The nanobody in this design run covered a surface of β-strands and connecting loops on the DNA-binding protein HU from Limosilactobacillus. The patch mixed aromatic and aliphatic side chains with charged ones and exposed backbone.

Target sequence: MKKKQDLVEIIAKQQEVTKKEANKIIDAFTNGVREILANKESISLAGFGKFVTEHKEEAQRVLGFTGELVTIPAHYVYKAKLSKAIVK

Starting nanobody: QVQLVESGGGLVQAGGSLRLSCTASGRGFSTLSMAWFRQAPGKERDRVSAITVSSGRTWYHDSVKGRFTISRDNAKNTVYLQMNSLKPEDTAVYYCAAEVYDYEYDDEIKVYWGQGTQVTVSS

Modelled complex:
């Protein structure tokens, strides 16, 4: 499993920048997406993927362990989806 | 994503007591219920007791009513099973289970299991 450090090394080589600068590039991207989702918005990056905020309505569910009916309150769900074009 | 860790199992003489605990950890989830199951060698896994987190409503298998008490510490996200008046037939691996709603990724209830803790009751 590749990790953040592996991506830092790739970007540093591709962009001919230091690993410190590559790390800042990654953080700028991830922080930008976090801000969009924090505002309950979504973003689509053509050819790459999308980061989506969905509103879920209140629902009732029966619990299997106790048989009790409980309410799941309305909330937001955050998802990431890959573009089908991300890999040839 | 959700981890359940049991503790408190061991060897005890008939008539004795043990207290099991199970702590749920992870992020982006809400625990809706917790339960204790047990499995003796060569038998199916049976539900022993359960509790609904929001209401505190409990359920007990008839074979343990009056002897076992399930409780929960909401601050620690921990469920307990107080087992009194233990019998050799209570000998089993005890599993903690939780019904969990993952607000981040799904709108479905998922069940998570602990690895189990051995309880042995000698005559």
């Amino acid at each position: 499993m590749k990790k953040k450090q592996d991506l830092v090394e790739i970007i540093a080589k591709q962009q001919e920048v230091t690993k410190k600068e590559a790390n800042k590039i990654i953080d700028a991207f991830t922080n930008g997406v976090r801000e969009i989702l924090a505002n309950k918005e979504s973003i689509s990056l053509a050819g790459f993927g999308k980061f989506v905020t969905e509103h879920k309505e209140e629902a009732q569910r029966v619990l299997g362990f106790t048989g009790e009916l409980v309410t799941i309150p309305a909330h937001y769900v955050y998802k990431a989806k890959l573009s089908k074009a991300i890999v040839k | 994503q959700v981890q359940l860790v049991e503790s408190g199992g061991g060897l005890v003489q008939a008539g004795g007591s043990l207290r099991l605990s199970c702590t749920a950890s992870g992020r982006g989830f809400s625990t809706l219920s917790m339960a204790w199951f047990r499995q003796a060698p060569g038998k199916e896994r049976d539900r022993v007791s359960a509790i609904t987190v929001s209401s505190g409503r409990t359920w007990y298998h008839d074979s343990v009513k009056g002897r076992f008490t399930i409780s929960r510490d909401n601050a620690k996200n921990t469920v307990y099973l107080q087992m009194n008046s233990l019998k050799p037939e209570d000998t089993a691996v005890y599993y903690c289970a939780a019904e969990v709603y993952d607000y981040e990724y799904d709108d479905e209830i998922k069940v998570y299991w602990g690895q189990g803790t051995q309880v042995t009751v000698s005559s």

All structures and binding effects described here were computed, not measured. Residues are numbered sequentially along each chain, not by an antibody scheme, and belong to the binder unless labelled as the target's.

In the starting model, all three CDR loops and part of the framework surrounded target Phe65. CDR2 also met target Glu68, while CDR3 reached toward target His75 and Tyr78. Each step made substitutions in the baseline, the best design up to that point.

## Step 1: R57S/E108D

Arg57 in CDR2 rested against target Glu68, and Glu108 in CDR3 grazed target Arg61. The variant's predicted affinity was similar to the baseline's, so neither substitution was kept. Ser57 hydrogen-bonded to target Glu68 and Asp108 formed a salt bridge with target Arg61. Such polar contacts may only repay the cost of displacing water.

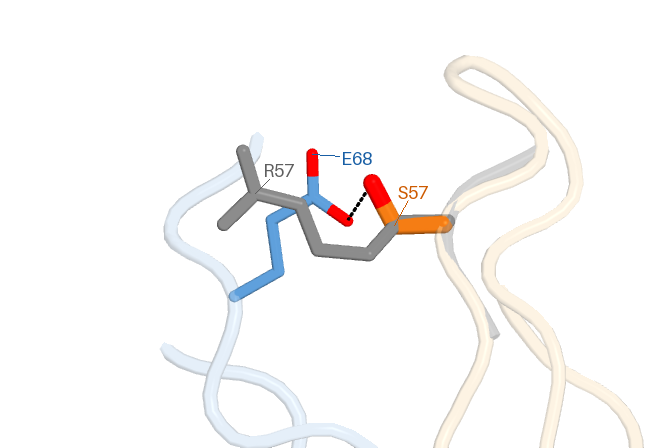
R57S beside target Glu68, with the old side chain gray, the new one orange and the target blue. In every panel, a dashed line is a polar contact in that particular model; the text goes by what most predictions agree on, which may be fewer bonds.

## Step 2: E104F/D107G

In CDR3, Glu104 shared a backbone hydrogen bond with target Tyr78. Asp107 made a salt bridge to target Lys56 and a backbone hydrogen bond to target Arg61. Compared with the baseline, this binder showed a predicted gain in affinity, and both substitutions were carried forward.

Phe104 kept the backbone bond and laid its ring against target Tyr78, while Gly107 retained only glancing contacts. Aromatic packing plausibly outweighed the lost salt bridge, although the two changes were not separated.

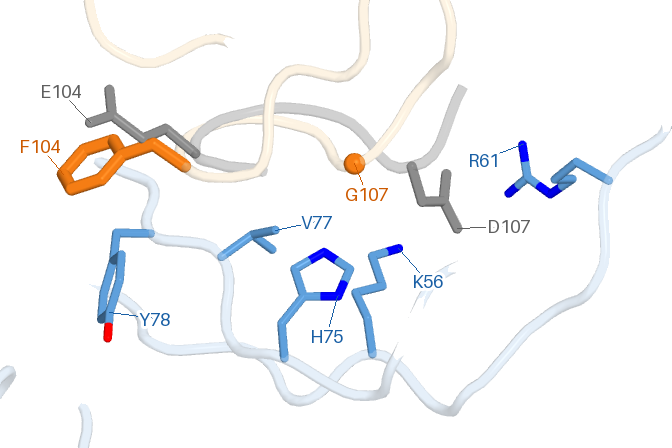
E104F/D107G with target Lys56, Arg61, His75, Val77 and Tyr78.

## Step 3: A98D

Ala98 in CDR3 only brushed target Phe65. Computed binding strength seemed higher than the baseline's, and A98D was kept. Asp98 touched that ring just as lightly, and neighboring Glu99 lost its packing against target Gly64 and its bond to the backbone of target Phe65. The contacts do not explain the gain.

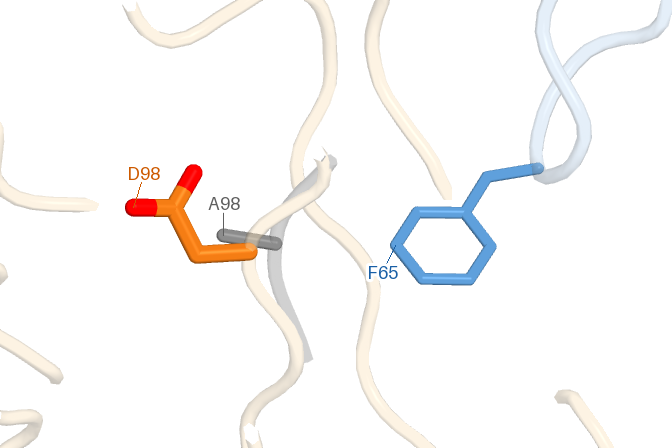
A98D near target Phe65.

## Step 4: Y105F

Tyr105 in CDR3 skimmed target Val77, Tyr78 and Lys79. Where Y105F was made, predicted affinity was preserved, and the baseline stood. Phe105 made the same faint contacts, suggesting that the hydroxyl contributed little.

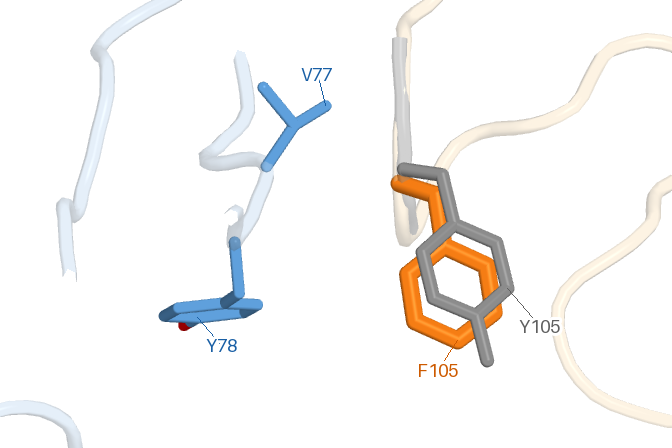
Y105F with target Val77 and Tyr78.

## Step 5: R57S

In the current baseline, Arg57 lay against target Glu68 and formed a salt bridge with it. Applied alone, R57S was predicted to be binding-neutral and was not adopted. Serine's hydrogen bond to the same glutamate apparently made an even trade.

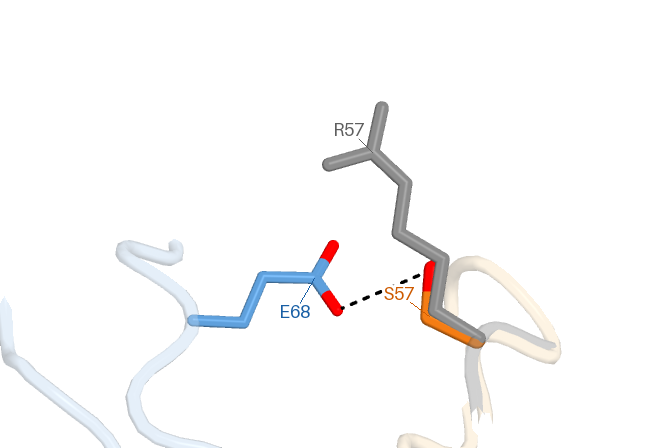
R57S next to target Glu68.

## Step 6: F104D/G107T

Phe104 held target Tyr78 through both ring and backbone, while Gly107 lightly touched target Lys56, Arg61, His75 and Val77. The variant's predicted affinity was far lower than the baseline's, and it was discarded. Thr107 settled against target Lys56, but Asp104 lost both the packing and the backbone bond, the likelier source of the damage.

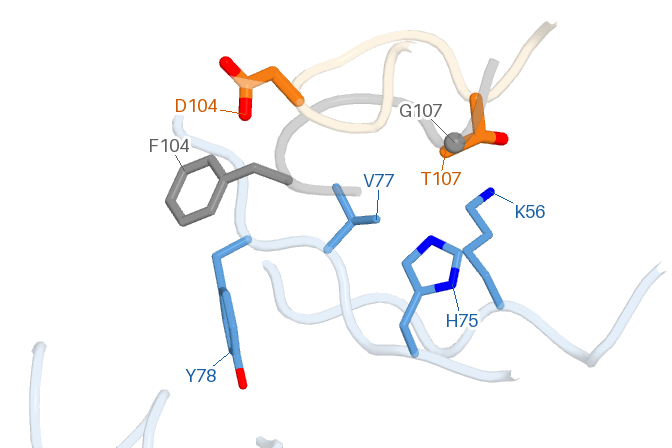
F104D/G107T among target Lys56, His75, Val77 and Tyr78.

## Step 7: S54M

Ser54 in CDR2 sat at the rim of the interface, just reaching target Val70. Compared with the baseline, the S54M binder showed essentially no change in modelled affinity and was set aside. Met54 found no lasting partner, so its hydrophobic surface probably went unused.

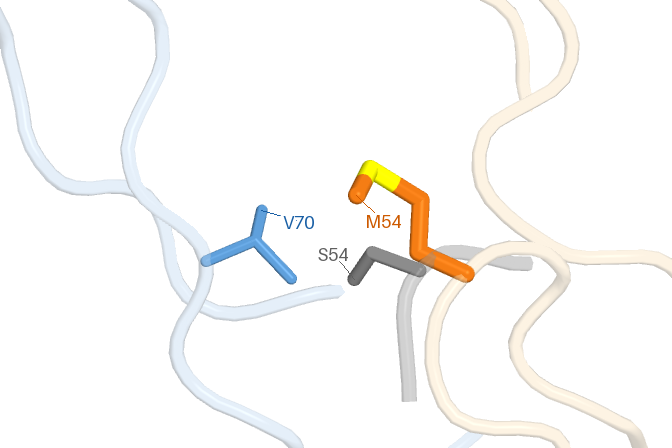
S54M near target Val70.

## Step 8: F104L/V111A

Both CDR3 residues leaned on aromatic rings, Phe104 on target Tyr78 and Val111 on target Phe65. Predicted binding strength seemed lower than the baseline's, and the pair was dropped. Leu104 kept the backbone bond without the packing, and Ala111 scarcely reached target Phe65, although Glu99 regained its bond to that residue's backbone. Either smaller side chain could have cost hydrophobic contact.

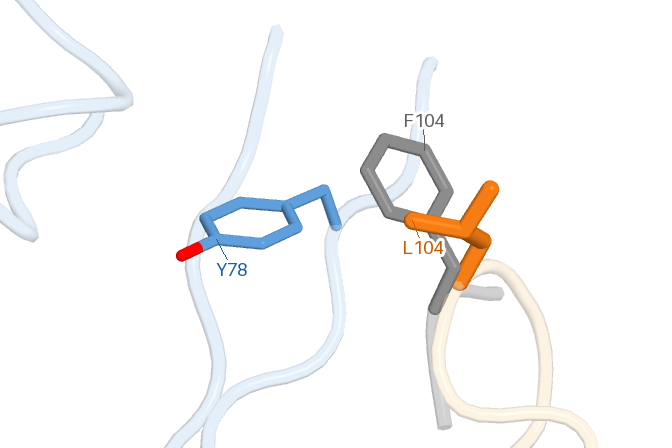
F104L beside target Tyr78.

## Step 9: Y101D

Tyr101 in CDR3 lay against target Ile72 and His75 and hydrogen-bonded to the histidine. With Y101D, computed affinity slipped, so tyrosine stayed. Asp101 kept the hydrogen bond but lost the packing, and the backbone bond to target Tyr78 moved from Phe104 to Tyr103. The ring may have helped position the loop.

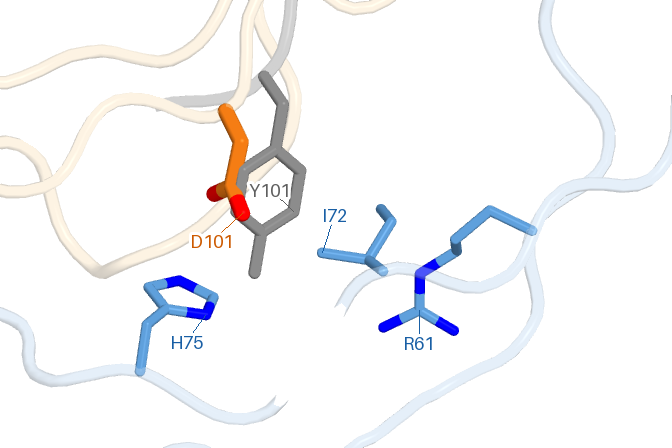
Y101D with target Arg61, Ile72 and His75.

## Step 10: F104D

Here Phe104, the partner of target Tyr78, was replaced on its own. Applied to the baseline, F104D strongly disfavored predicted binding and was rejected. Asp104 had no stable contact with the target. A short, charged side chain probably prefers water to an aromatic face, and this substitution could by itself account for step 6.

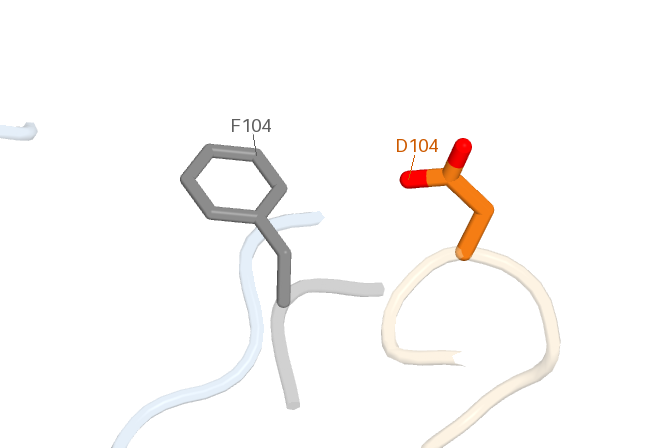
F104D, with the old binder laid onto the new pose and no target residue close enough to draw.

## Step 11: D98N/F104R

Asp98 grazed target Phe65, and Phe104 engaged target Tyr78. The variant's modelled affinity was far below that of the baseline, which was retained. Asn98 remained a marginal contact and Glu99 recovered its interactions with target Gly64 and Phe65, but Arg104 had no steady partner. Positive charge seemed no substitute for the ring, though losing Asp98 may also have mattered.

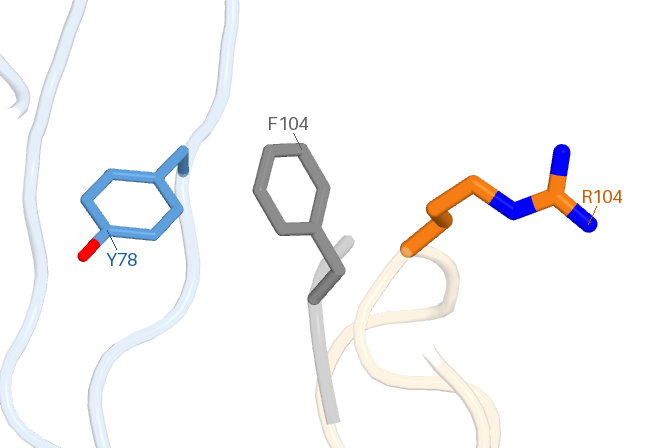
F104R near target Tyr78.

## Step 12: D106G

Asp106 in CDR3 made only slight contact with target Lys56, Val77 and Lys79. Relative to the baseline, the D106G binder gained predicted affinity and took its place. Gly106 merely brushed target Val77, but Tyr103 now nestled against target Pro73. Glycine's backbone freedom may have let the loop settle more closely.

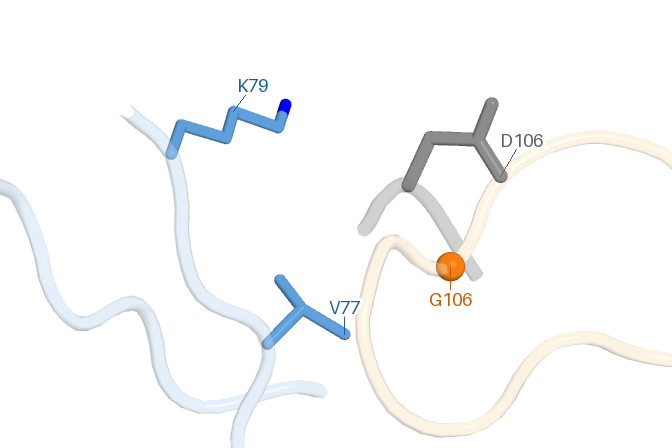
D106G with target Val77 and Lys79.

## Step 13: S33F/S54D

Ser33 in CDR1 lined the pocket around target Phe65, and Ser54 skimmed target Val70. Computed binding strength seemed far lower than the baseline's, and neither change was kept.

Phe33 contacted target Leu63, Phe65 and Thr66, and Asp54 met target Val70, but the binder shifted. CDR3 gained backbone bonds to target Tyr78, while Ala35 and Ala50 left target Phe65 and Arg47 lost its bond to target Gly64. The bulky new ring probably crowded the pocket.

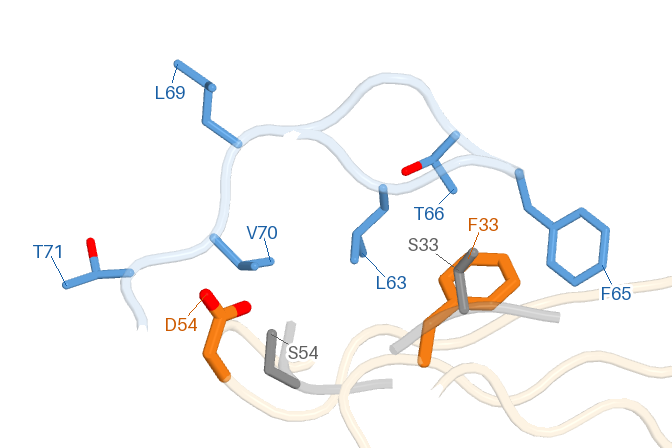
S33F/S54D with target Leu63, Phe65, Thr66 and Val70.

## Step 14: R57S

Arg57 still rested on target Glu68 in the updated baseline. Where R57S was made, predicted affinity held level, and arginine remained. Ser57 again hydrogen-bonded to the glutamate, which suggests that either contact served about equally.

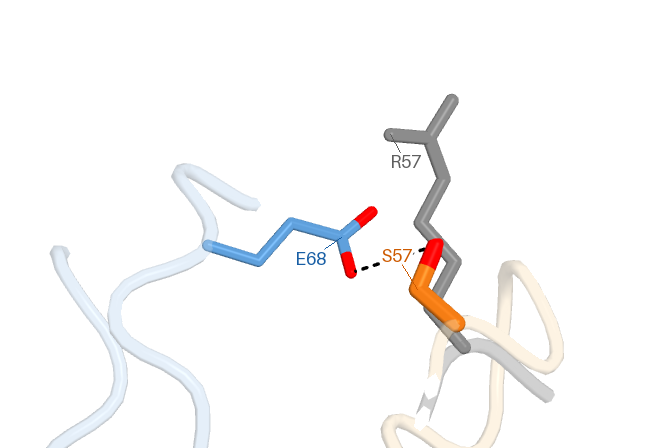
R57S and target Glu68.

## Step 15: A50N/F104L

Ala50 in CDR2 flanked target Phe65, and Phe104 held target Tyr78. Applied to the baseline, the pair disfavored modelled binding and was dropped.

Asn50 only grazed target Thr66, and Ser33, Arg47 and Thr52 lost contacts with target Phe65, Gly64 and Leu63, respectively. Leu104 lay against target Tyr78, but backbone bonding passed to Tyr103, Tyr105 and Gly106. A disturbed pocket, the missing ring or both could explain the loss.

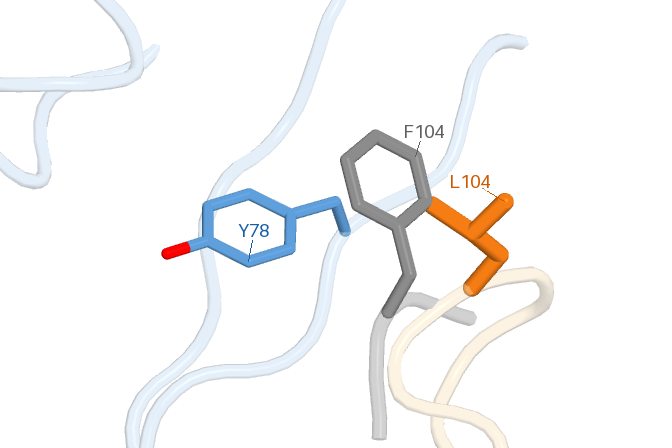
F104L next to target Tyr78.

## Step 16: I51L/S54D

In CDR2, Ile51 lightly touched target Thr66, as Ser54 did target Val70. The variant's predicted affinity was similar, leaving the baseline unchanged. Leu51 stayed peripheral and Asp54 made no lasting contact. This tolerance of S54D points toward S33F as the trouble in step 13.

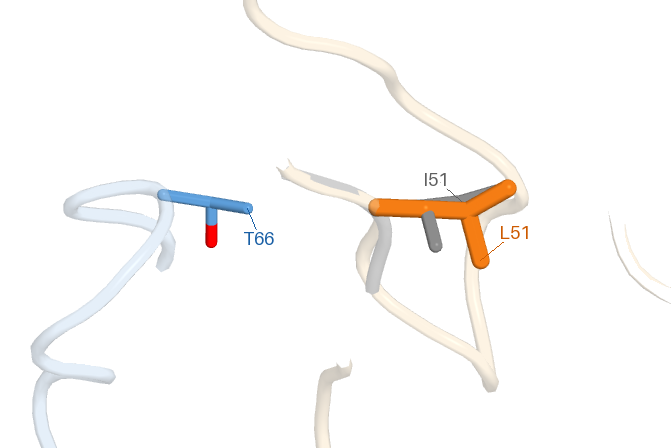
I51L near target Thr66.

## Step 17: Y101F

Tyr101 met target Ile72 and His75 with its ring and also hydrogen-bonded to the histidine. Compared with the baseline, the Y101F binder showed a large loss of predicted affinity and was rejected.

Phe101 kept the packing but not the hydrogen bond. Tyr103 also came away from target Ile72 and Pro73, and Phe104 lost its backbone bond to target Tyr78. The hydroxyl likely anchored the loop, consistent with the milder loss for aspartate, which kept a bond to target His75.

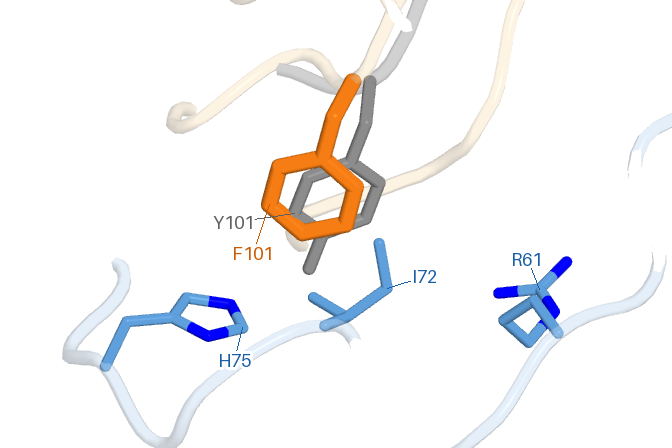
Y101F with target Arg61, Ile72 and His75.

## Step 18: T31I/R57S

Thr31 in CDR1 had no regular target contact, and Arg57 leaned on target Glu68. Predicted binding strength seemed higher than the baseline's, and both substitutions were adopted.

Ile31 also lacked a steady partner, and Ser57 just brushed target Thr66 and Glu68. Glu99, however, regained its packing against target Gly64 and its bond to the backbone of target Phe65. Since R57S alone was neutral on this baseline, T31I or the combination probably helped indirectly.

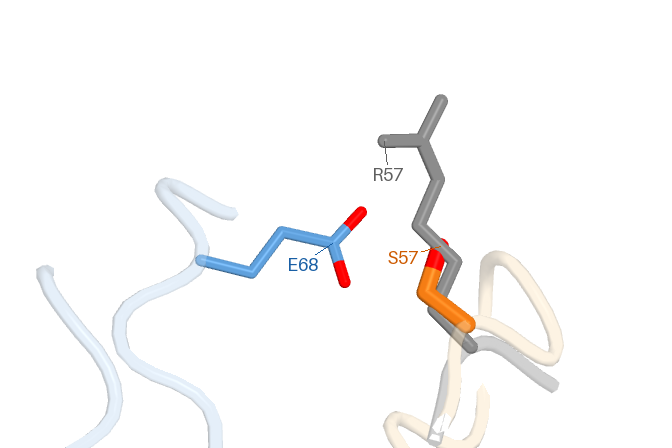
R57S alongside target Glu68.

## Step 19: Y103L/F104E

Tyr103 in CDR3 covered target Ile72, Pro73 and His75, next to Phe104 on target Tyr78. With both replaced, computed affinity fell steeply, and the baseline stood. Leu103 only grazed target Val77, and Glu104 lacked even the backbone bond it had made in the starting design. Removing both rings likely loosened this stretch of the loop.

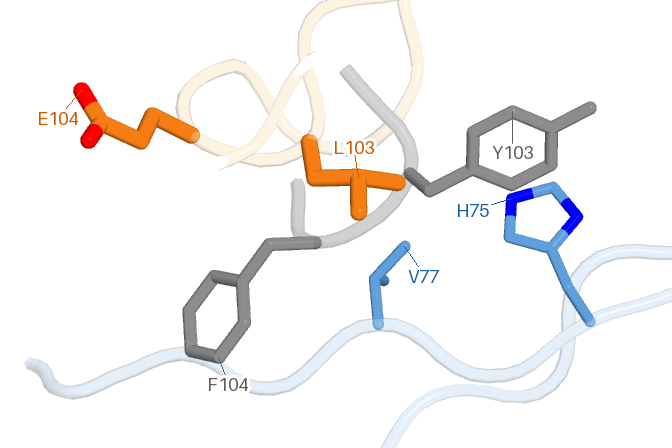
Y103L/F104E near target His75 and Val77, with the old binder laid onto the new pose.

## What this target wants from a binder

The best design came from step 18 and carried T31I/R57S/A98D/E104F/D106G/D107G. It was predicted to bind far better than the starting nanobody, with a confidently modelled interface.

Final nanobody: QVQLVESGGGLVQAGGSLRLSCTASGRGFSILSMAWFRQAPGKERDRVSAITVSSGSTWYHDSVKGRFTISRDNAKNTVYLQMNSLKPEDTAVYYCADEVYDYFYGGEIKVYWGQGTQVTVSS

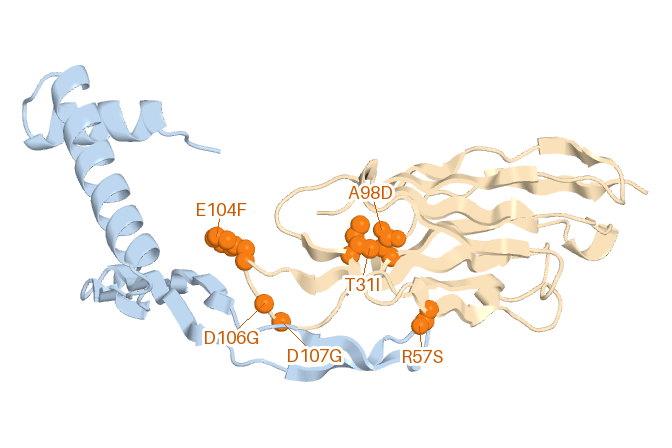
The final complex, with the target pale blue, the binder pale orange and side chains that differ from the start as orange spheres.

The predictions favor a snug pocket for target Phe65, built from small residues (Ser33, Ala35, Ala50 and Ala97) and hydrophobic Phe37 and Val111. Arg47 and Glu99 hydrogen-bond to the target backbone there, and Thr52 and Ser55 to target Glu68, although most of these positions were never varied.

Along CDR3, they favor tyrosine at 101 for both its ring and its bond to target His75, and phenylalanine at 104 against target Tyr78, with Tyr103 covering target Ile72 and Pro73. Glycine at 106 and aspartate at 98 were also preferred despite little direct contact, while Gly107 and Ile31 featured only in paired gains. Positions 54, 57 and 105 appeared tolerant.

The predictions argue against charge at 104, against losing either the hydroxyl or the ring at 101 and, less certainly, against larger side chains at 33 and 50, where target Phe65 needs room.